# Mutating a nanobody against a Leptolyngbya DUF5678 protein

The target was a DUF5678 domain-containing protein from an unclassified Leptolyngbya.

Target sequence: MSVSQERLNYPSAEVLAYMEQQAEEFEKMRSQLVKTHLGQYVWFESGQVLDADKDFEALAIRVCQEDENRPLFIKKVLLQDPHLIVRTPFR

Starting nanobody, numbered sequentially along the chain: QVQLQESGGGLVQPGGSLRLSCAASGDNVDFLLSGWYRQSPGKQRELVATITASGHIYHVYSVKGRFTISRENAKNAWYLQMNSLKPEDTGVYYCHALTEYLYLSWGQGTQVTVSS

The predicted pose of the binder on its target:
Amino acid sequence: MSVSQERLNYPSAEVLAYMEQQAEEFEKMRSQLVKTHLGQYVWFESGQVLDADKDFEALAIRVCQEDENRPLFIKKVLLQDPHLIVRTPFR
Amino acid sequence: QVQLQESGGGLVQPGGSLRLSCAASGDNVDFLLSGWYRQSPGKQRELVATITASGHIYHVYSVKGRFTISRENAKNAWYLQMNSLKPEDTGVYYCHALTEYLYLSWGQGTQVTVSS
Repeated sequence: MSVSQERLNYPSAEVLAYMEQQAEEFEKMRSQLVKTHLGQYVWFESGQVLDADKDFEALAIRVCQEDENRPLFIKKVLLQDPHLIVRTPFR
Repeated sequence: QVQLQESGGGLVQPGGSLRLSCAASGDNVDFLLSGWYRQSPGKQRELVATITASGHIYHVYSVKGRFTISRENAKNAWYLQMNSLKPEDTGVYYCHALTEYLYLSWGQGTQVTVSS
């Protein structure tokens, strides 16, 4: 393995599947989430809002206190997602 | 996944300085947040300082003016310069990061001991 290739890693298949599942569950609940969290970022898992904040960095700082290495699904609650290119694979 | 490794910990006298480094390996990703937490015996792990991709810095009041966080994007590395160290700064220091793919990672910790 060359030095330039030692970092050739994308999120594992398991992490990507987690994100896709959370995205699907989020979409099923969007109409309810808009009623309570419109304009907020939510830390969402399996149908539940674990924490929320209008300020992404404030939310991220709190969520980063988790002890374990793990994926986190965080998404801003909007009526519809923007069609801009998003840096993350789970818009 | 991303692996984080701390270095630079050790024993230092009060008033001294240490520089902690965090090196990231594994995934080829950018970080939304990079930072440092610490844990003293019998206490909860607490935020020391973080720096965002946009350059915003957050830090606990007790280290303000004494500790400086910085990051080196080209090396996927970040640092904590600790000056004017006090015995109450003693603890295990953990680097942490939130990747652009929203994956949270922690290092294994490095011991900092401030003692005469």

The structures and binding changes below were predicted by a computational model, not observed in experiments.

## Step 1: p.Thr52Tyr + p.Leu104His

In silico, p.Thr52Tyr + p.Leu104His underperformed the template (the best design so far, here the starting nanobody). The mutations put a bulky ring in CDR2 and a more polar side chain in CDR3. Neither design could be placed reliably on the target, so contacts could not explain the difference.

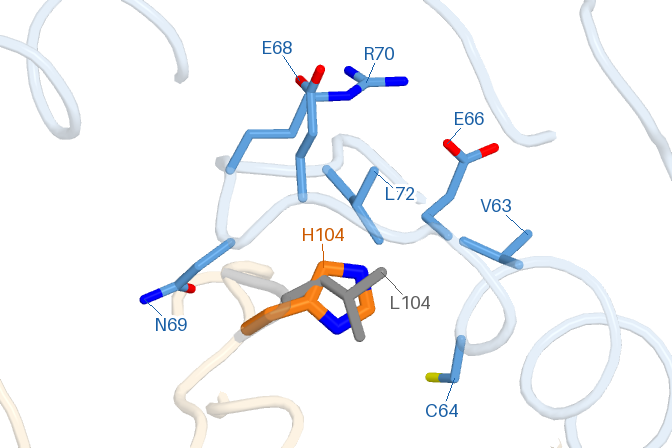
Close-up of p.Leu104His near target Cys64, Glu66, Arg70 and Leu72, with the old side chain gray, the new one orange and target residues blue. In every panel, a dashed line is a polar contact in that particular model; some don't hold up in repeat predictions, and the text doesn't count them.

## Step 2: p.Thr50Val + p.Tyr103Asn + p.Leu104Val

The combination p.Thr50Val + p.Tyr103Asn + p.Leu104Val also underperformed in silico. It removed a hydroxyl from CDR2 and shrank adjacent CDR3 side chains. Losing nonpolar surface in CDR3 may have hurt, but the binding mode remained uncertain.

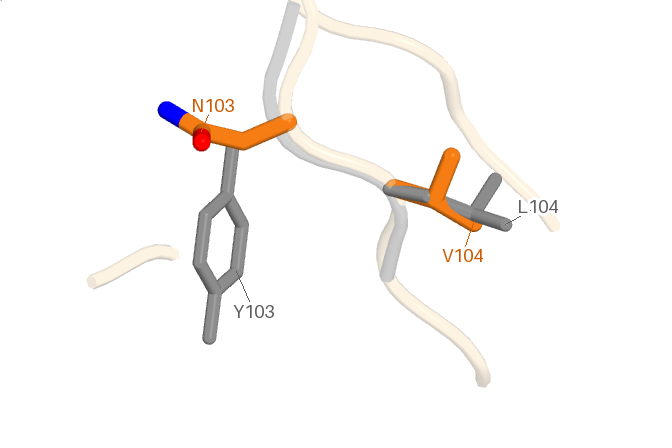
Overlay showing p.Tyr103Asn + p.Leu104Val, with no target residue near enough to draw.

## Step 3: p.His56Arg

On its own, p.His56Arg in CDR2 outperformed the starting nanobody in silico and became the template. The model now settled on a credible complex, in which Arg56 formed salt bridges with target Asp55 and Glu57 and lay against the latter. Arginine is longer than histidine and dependably positive, which probably suited this acidic patch.

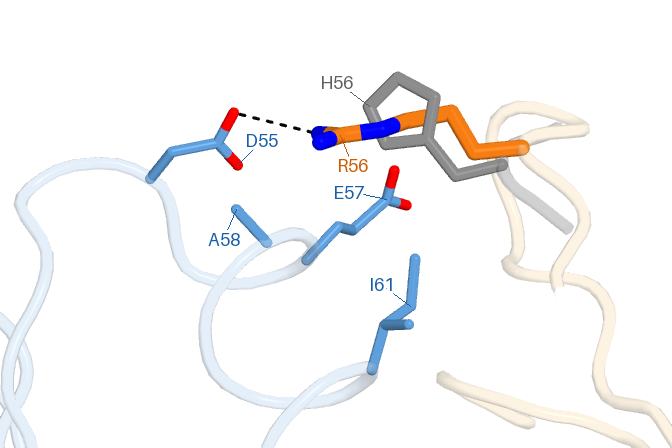
Overlay of p.His56Arg beside target Asp55, Glu57, Ala58 and Ile61.

## Step 4: p.Leu32Lys + p.Ser54Asn + p.Leu98Val

With p.Leu32Lys + p.Ser54Asn + p.Leu98Val, the nanobody underperformed in silico and lost its well-defined placement. In the template, CDR1 Leu32 had rested on target Phe56, CDR2 Ser54 had hydrogen-bonded to target Glu57, and CDR3 Leu98 had lacked a consistent partner. Either a charge at the nonpolar contact or disturbed hydrogen bonding could have been responsible.

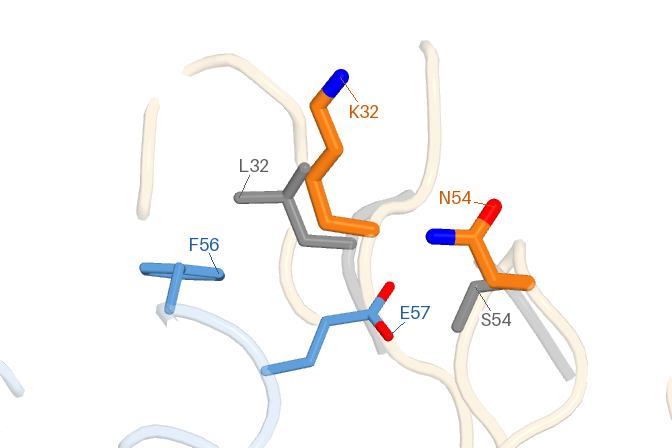
Target Phe56 and Glu57 with p.Leu32Lys + p.Ser54Asn superimposed on the template's pose.

## Step 5: p.Tyr103His + p.Leu104Ile

The CDR3 pair p.Tyr103His + p.Leu104Ile underperformed the template in silico. Tyr103 had contacted target Val15 and Leu104 had contacted target Leu72, whereas the variant had no dependable pose. A smaller ring or a differently branched side chain may have fitted this nonpolar surface less well.

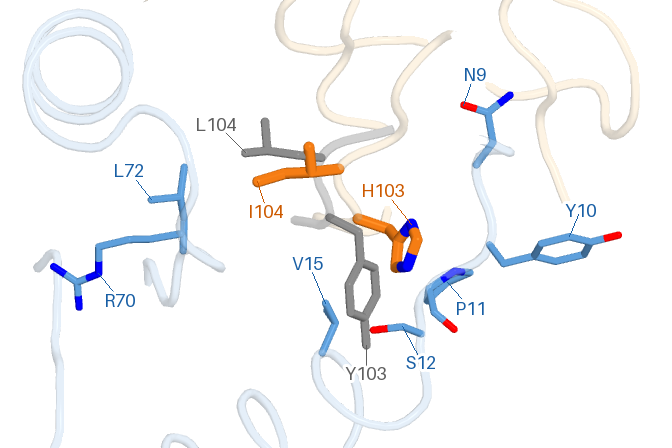
View of p.Tyr103His + p.Leu104Ile on the template's pose, near target Val15, Arg70 and Leu72.

## Step 6: p.Thr52Val + p.Arg56Val + p.Leu104Ile

Next came p.Thr52Val + p.Arg56Val + p.Leu104Ile, which underperformed in silico and left the complex uncertain. Valine could reproduce neither Thr52's hydrogen bond to target Glu57 nor Arg56's salt bridges, a plausible cause. The change at binder position 104, previously against target Leu72, may also have contributed.

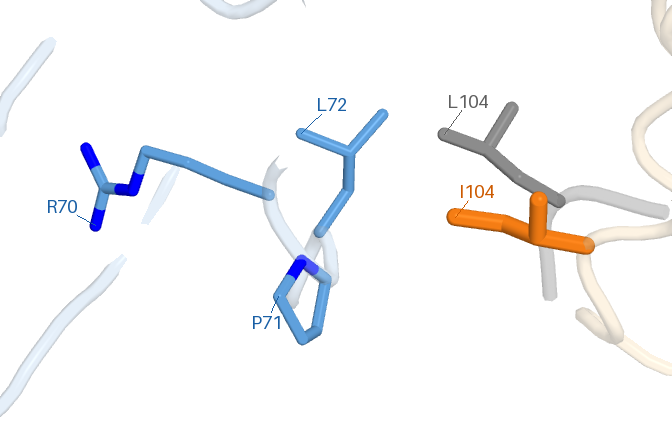
Target Arg70, Pro71 and Leu72 with p.Leu104Ile superimposed on the template's pose.

## Step 7: p.Leu32Arg + p.Thr50Ser + p.Tyr58Ser

The variant carrying p.Leu32Arg + p.Thr50Ser + p.Tyr58Ser underperformed in silico and could not be positioned with confidence. In CDR2, Thr50 had only grazed target Ile61, and Tyr58 had made no lasting contact. That cast suspicion on replacing Leu32 with a charged residue beside target Phe56, although this mutation was not tested alone.

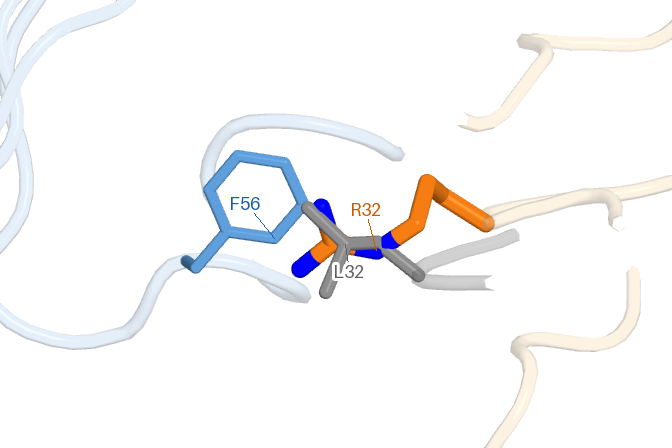
Close-up of p.Leu32Arg with target Phe56.

## Step 8: p.Thr50Asn + p.Ser54Glu + p.Leu102Arg

Together, p.Thr50Asn + p.Ser54Glu + p.Leu102Arg underperformed by a wide margin in silico, with no reliable pose. CDR3 Leu102 had leaned on target Ile74, an unpromising neighbour for arginine. Glu54 may also have repelled target Glu57, the former hydrogen-bond partner of Ser54. Thr50 had only a marginal contact with target Ile61 to lose.

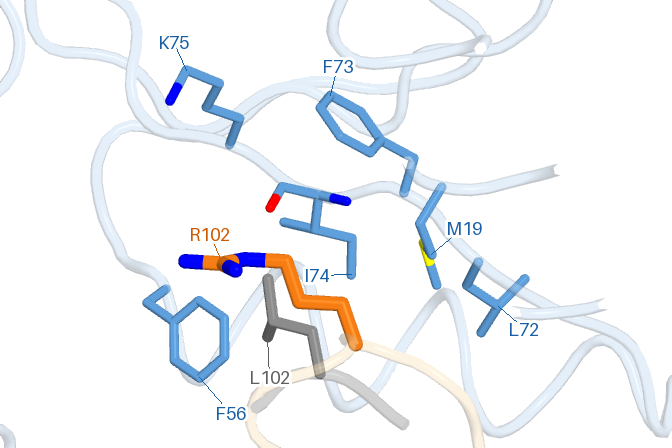
View of p.Leu102Arg among target Met19, Phe56, Leu72 and Ile74.

## Step 9: p.Ser54Arg

The single mutation p.Ser54Arg underperformed in silico. Serine had hydrogen-bonded to target Glu57 through both backbone and side chain, while arginine merely brushed it. An opposite charge apparently could not replace the close geometry of a small hydroxyl side chain.

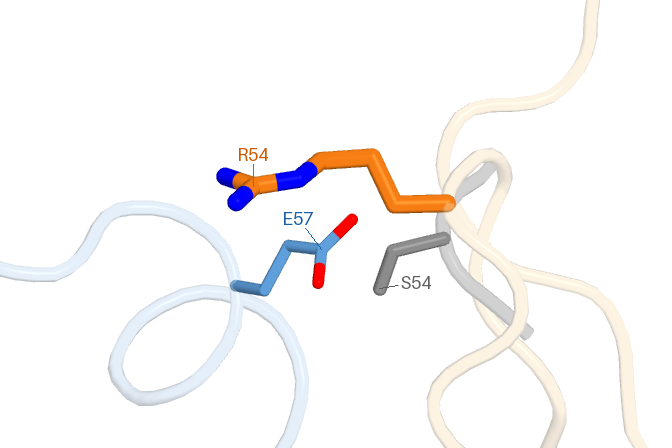
Close-up of p.Ser54Arg beside target Glu57.

## Step 10: p.Leu32Val + p.Leu33Phe + p.Thr52Val

In silico, p.Leu32Val + p.Leu33Phe + p.Thr52Val underperformed the template. In CDR1, Val32 kept target Phe56 and added Phe90, while Phe33 stayed on target Ala60 and Cys64. Binder His96 also reached that cysteine. Val52, however, lost the hydrogen bond to target Glu57 and the contact with Ile61, which may have outweighed the extra packing.

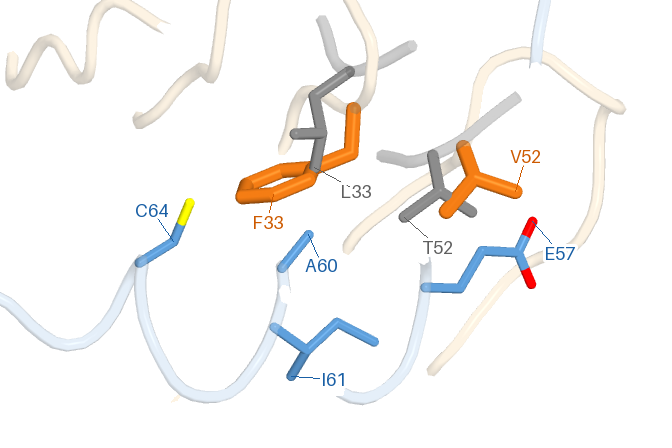
View of p.Leu33Phe + p.Thr52Val against target Glu57, Ala60, Ile61 and Cys64.

## Step 11: p.Tyr58Arg

Introducing p.Tyr58Arg left the design roughly level with the template in silico, and it was not kept. Unlike tyrosine, Arg58 settled against target Ile61, and binder His96 gained contact with target Cys64. Framework Tyr37 lost its hydrogen bond to that cysteine's backbone, so gains and losses may have cancelled.

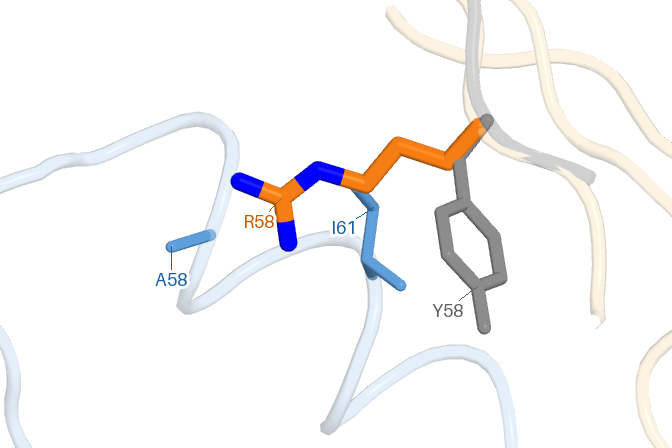
Overlay of p.Tyr58Arg near target Ala58 and Ile61.

## Step 12: p.Val29Ile + p.Tyr58Glu

The pair p.Val29Ile + p.Tyr58Glu outperformed the template by a large margin in silico, and both mutations were carried forward. Neither original residue had engaged the target consistently. Now CDR1 Ile29 met target Asn9, and Glu58 lay against target Ile61. Binder Val2 also formed a main-chain hydrogen bond with target Leu8, and binder Asp27 gained a backbone hydrogen bond to Asn9.

Isoleucine's extra carbon may have helped seat CDR1 against the target's N-terminal segment, but the effects of the two mutations could not be separated.

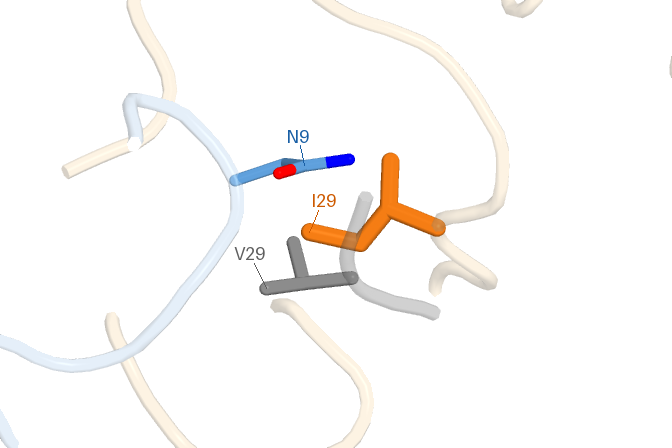
Overlay of p.Val29Ile beside target Asn9.

## Step 13: p.Leu32Tyr + p.Ala53Glu + p.Thr99Asp

Adding p.Leu32Tyr + p.Ala53Glu + p.Thr99Asp gave a design that outperformed the template in silico and replaced it. Tyr32 stayed on target Phe56, CDR2 position 53 still only skimmed target Glu57, and CDR3 position 99 remained without a stable partner. Binder Tyr101 lost contact with target Asn9. Aromatic packing at position 32 might have helped, but the contacts did not explain the gain.

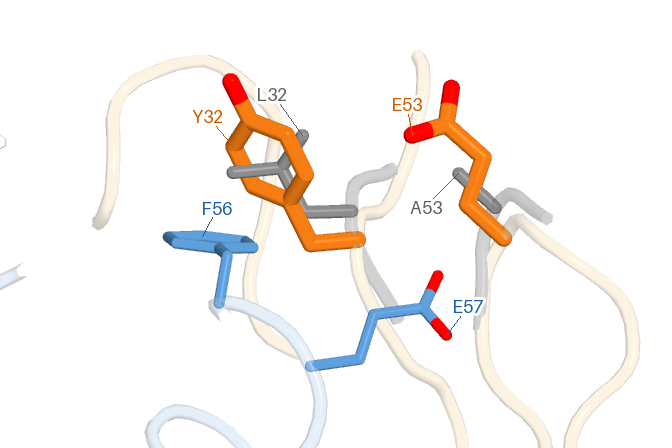
Close-up of p.Leu32Tyr + p.Ala53Glu with target Phe56 and Glu57.

## Step 14: p.Asn28Gly + p.Tyr101Phe

With p.Asn28Gly + p.Tyr101Phe, the design about matched the template in silico, and neither mutation was adopted. CDR1 position 28 had no persistent contact either way. Phe101 covered target Tyr10 and Pro11 as tyrosine had, suggesting that the hydroxyl was dispensable.

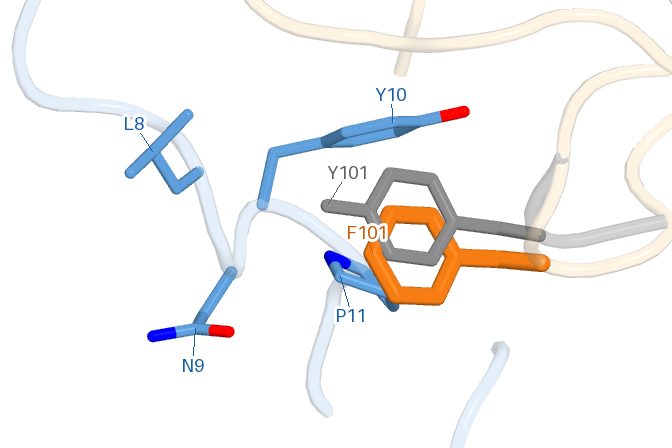
View of p.Tyr101Phe along target Leu8, Asn9, Tyr10 and Pro11.

## Step 15: p.Leu102Val

By itself, p.Leu102Val underperformed heavily in silico. Leucine had reached a hydrophobic cluster of target Met19, Phe56 and Ile74. Valine kept the main-chain hydrogen bond to target Leu72 and touched Leu72 and Ile74, but lost Met19 and Phe56. Binder Leu104 also came away from target Leu72. Valine was probably too short to fill the site.

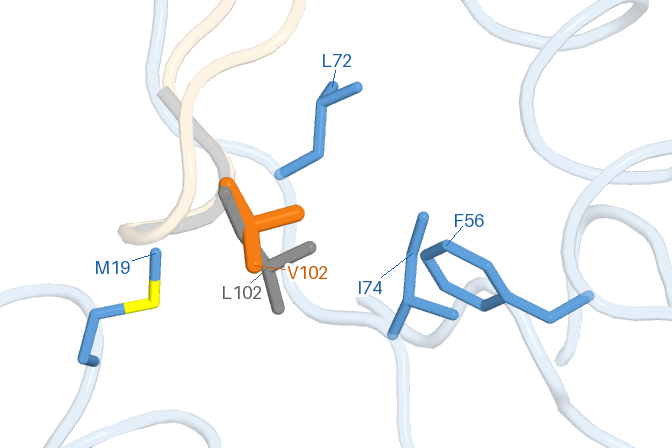
Close-up of p.Leu102Val among target Met19, Phe56, Leu72 and Ile74.

## Step 16: p.Tyr32Trp + p.Thr50Leu

The mutations p.Tyr32Trp + p.Thr50Leu underperformed in silico. Trp32 extended beyond target Phe56 to Phe90 and Arg91, and Leu50 retained target Ile61. Binder Gln1 and His96 picked up target Val15 and Cys64 respectively, while binder Tyr37 lost target Gln65. The broader contact did not improve predicted binding, and no clear cause emerged.

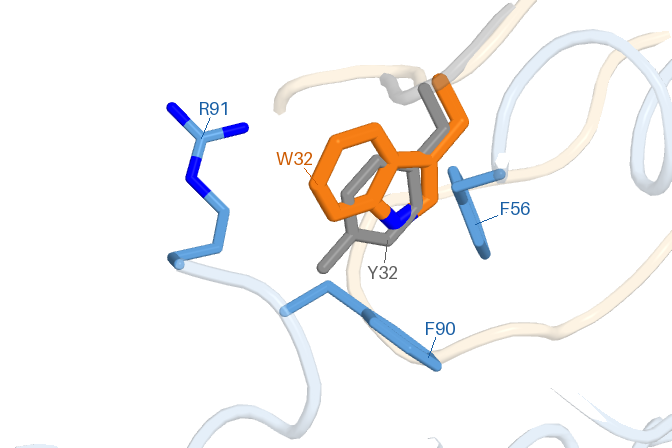
View of p.Tyr32Trp with target Phe56, Phe90 and Arg91.

## Step 17: p.Tyr101Phe + p.Leu102Trp + p.Ser105Thr

Within CDR3, p.Tyr101Phe + p.Leu102Trp + p.Ser105Thr underperformed sharply in silico. Each position kept its partners, including the faint contact between position 105 and target Asn69, although binder Thr50 lost target Ile61. Since Phe101 had seemed tolerated in step 14, an oversized tryptophan in the hydrophobic cluster was the likeliest cause, though the contacts did not establish it.

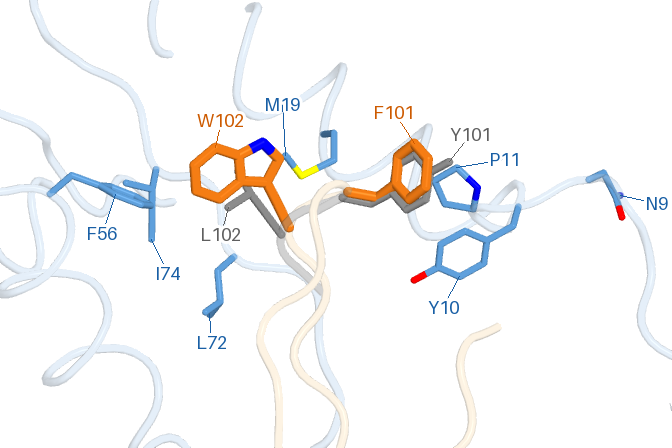
Close-up of p.Tyr101Phe + p.Leu102Trp near target Tyr10, Pro11, Met19, Phe56 and Ile74.

## Step 18: p.Glu53Arg

The charge reversal p.Glu53Arg performed about on par with the template in silico and was not retained. Both side chains made only glancing contact with target Glu57, so charge seemed to matter little at this position.

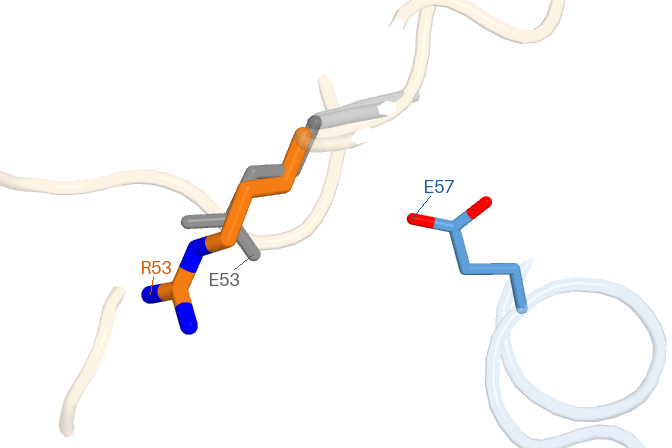
View of p.Glu53Arg beside target Glu57.

## Step 19: p.Asp27Val + p.Tyr103His

Combining p.Asp27Val + p.Tyr103His produced a variant that underperformed in silico. CDR1 Asp27 had scarcely reached target Asn9, whereas Val27 sat against target Tyr10. That tyrosine also gained a contact with binder Val2 and a hydrogen bond with binder Asp99. His103 kept target Val15, Asn69, Arg70 and Pro71. The contacts left the result unexplained, although histidine at position 103 had also accompanied the decline in step 5.

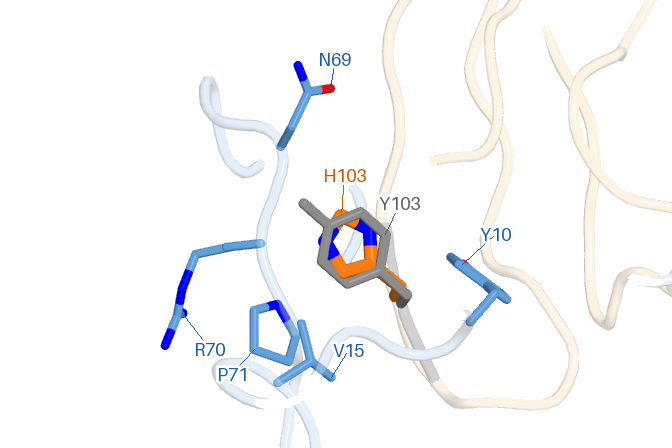
Close-up of p.Tyr103His with target Tyr10, Val15, Asn69, Arg70 and Pro71.

## The resulting nanobody

The best design came from step 13 and carried p.Val29Ile + p.Leu32Tyr + p.Ala53Glu + p.His56Arg + p.Tyr58Glu + p.Thr99Asp. It far outperformed the starting nanobody in silico, with a confidently predicted interface.

Final sequence: QVQLQESGGGLVQPGGSLRLSCAASGDNIDFYLSGWYRQSPGKQRELVATITESGRIEHVYSVKGRFTISRENAKNAWYLQMNSLKPEDTGVYYCHALDEYLYLSWGQGTQVTVSS

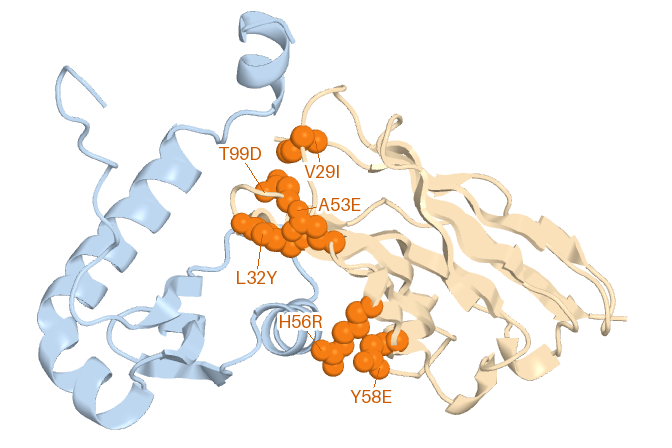
The whole final complex, with the target pale blue, the binder pale orange and side chains that differ from the start as orange spheres.

## What this target wants from a binder

In CDR3, the predictions favored leucine at position 102, reaching target Met19, Phe56 and Ile74. Every variant replacing it did far worse, though only valine was tested alone. Around it, the model preferred a ring at 101 over target Tyr10 and Pro11, along with Tyr103 and Leu104. Main-chain hydrogen bonds to target Arg70 and Leu72 held this stretch, while framework Trp106 engaged target Glu66 through Asn69.

In CDR2, the predictions favored polar partners for the target's acidic patch: small hydroxyl side chains at 52 and 54 for Glu57, and arginine at 56 for Asp55. In CDR1, the favored design placed uncharged Ile29, Tyr32 and Leu33 against target Asn9, Phe56 and the helix around Ile61, respectively. Ile29 arrived together with binder Glu58, so the evidence supported them as a pair.

Binder position 53 tolerated either charge, but arginine at 54 weakened predicted binding. Combinations with a positive charge at 32, valine at 52 or histidine at 103 were also disfavored. Extra contacts alone were a poor guide, since several variants touched more of the target and still underperformed in silico.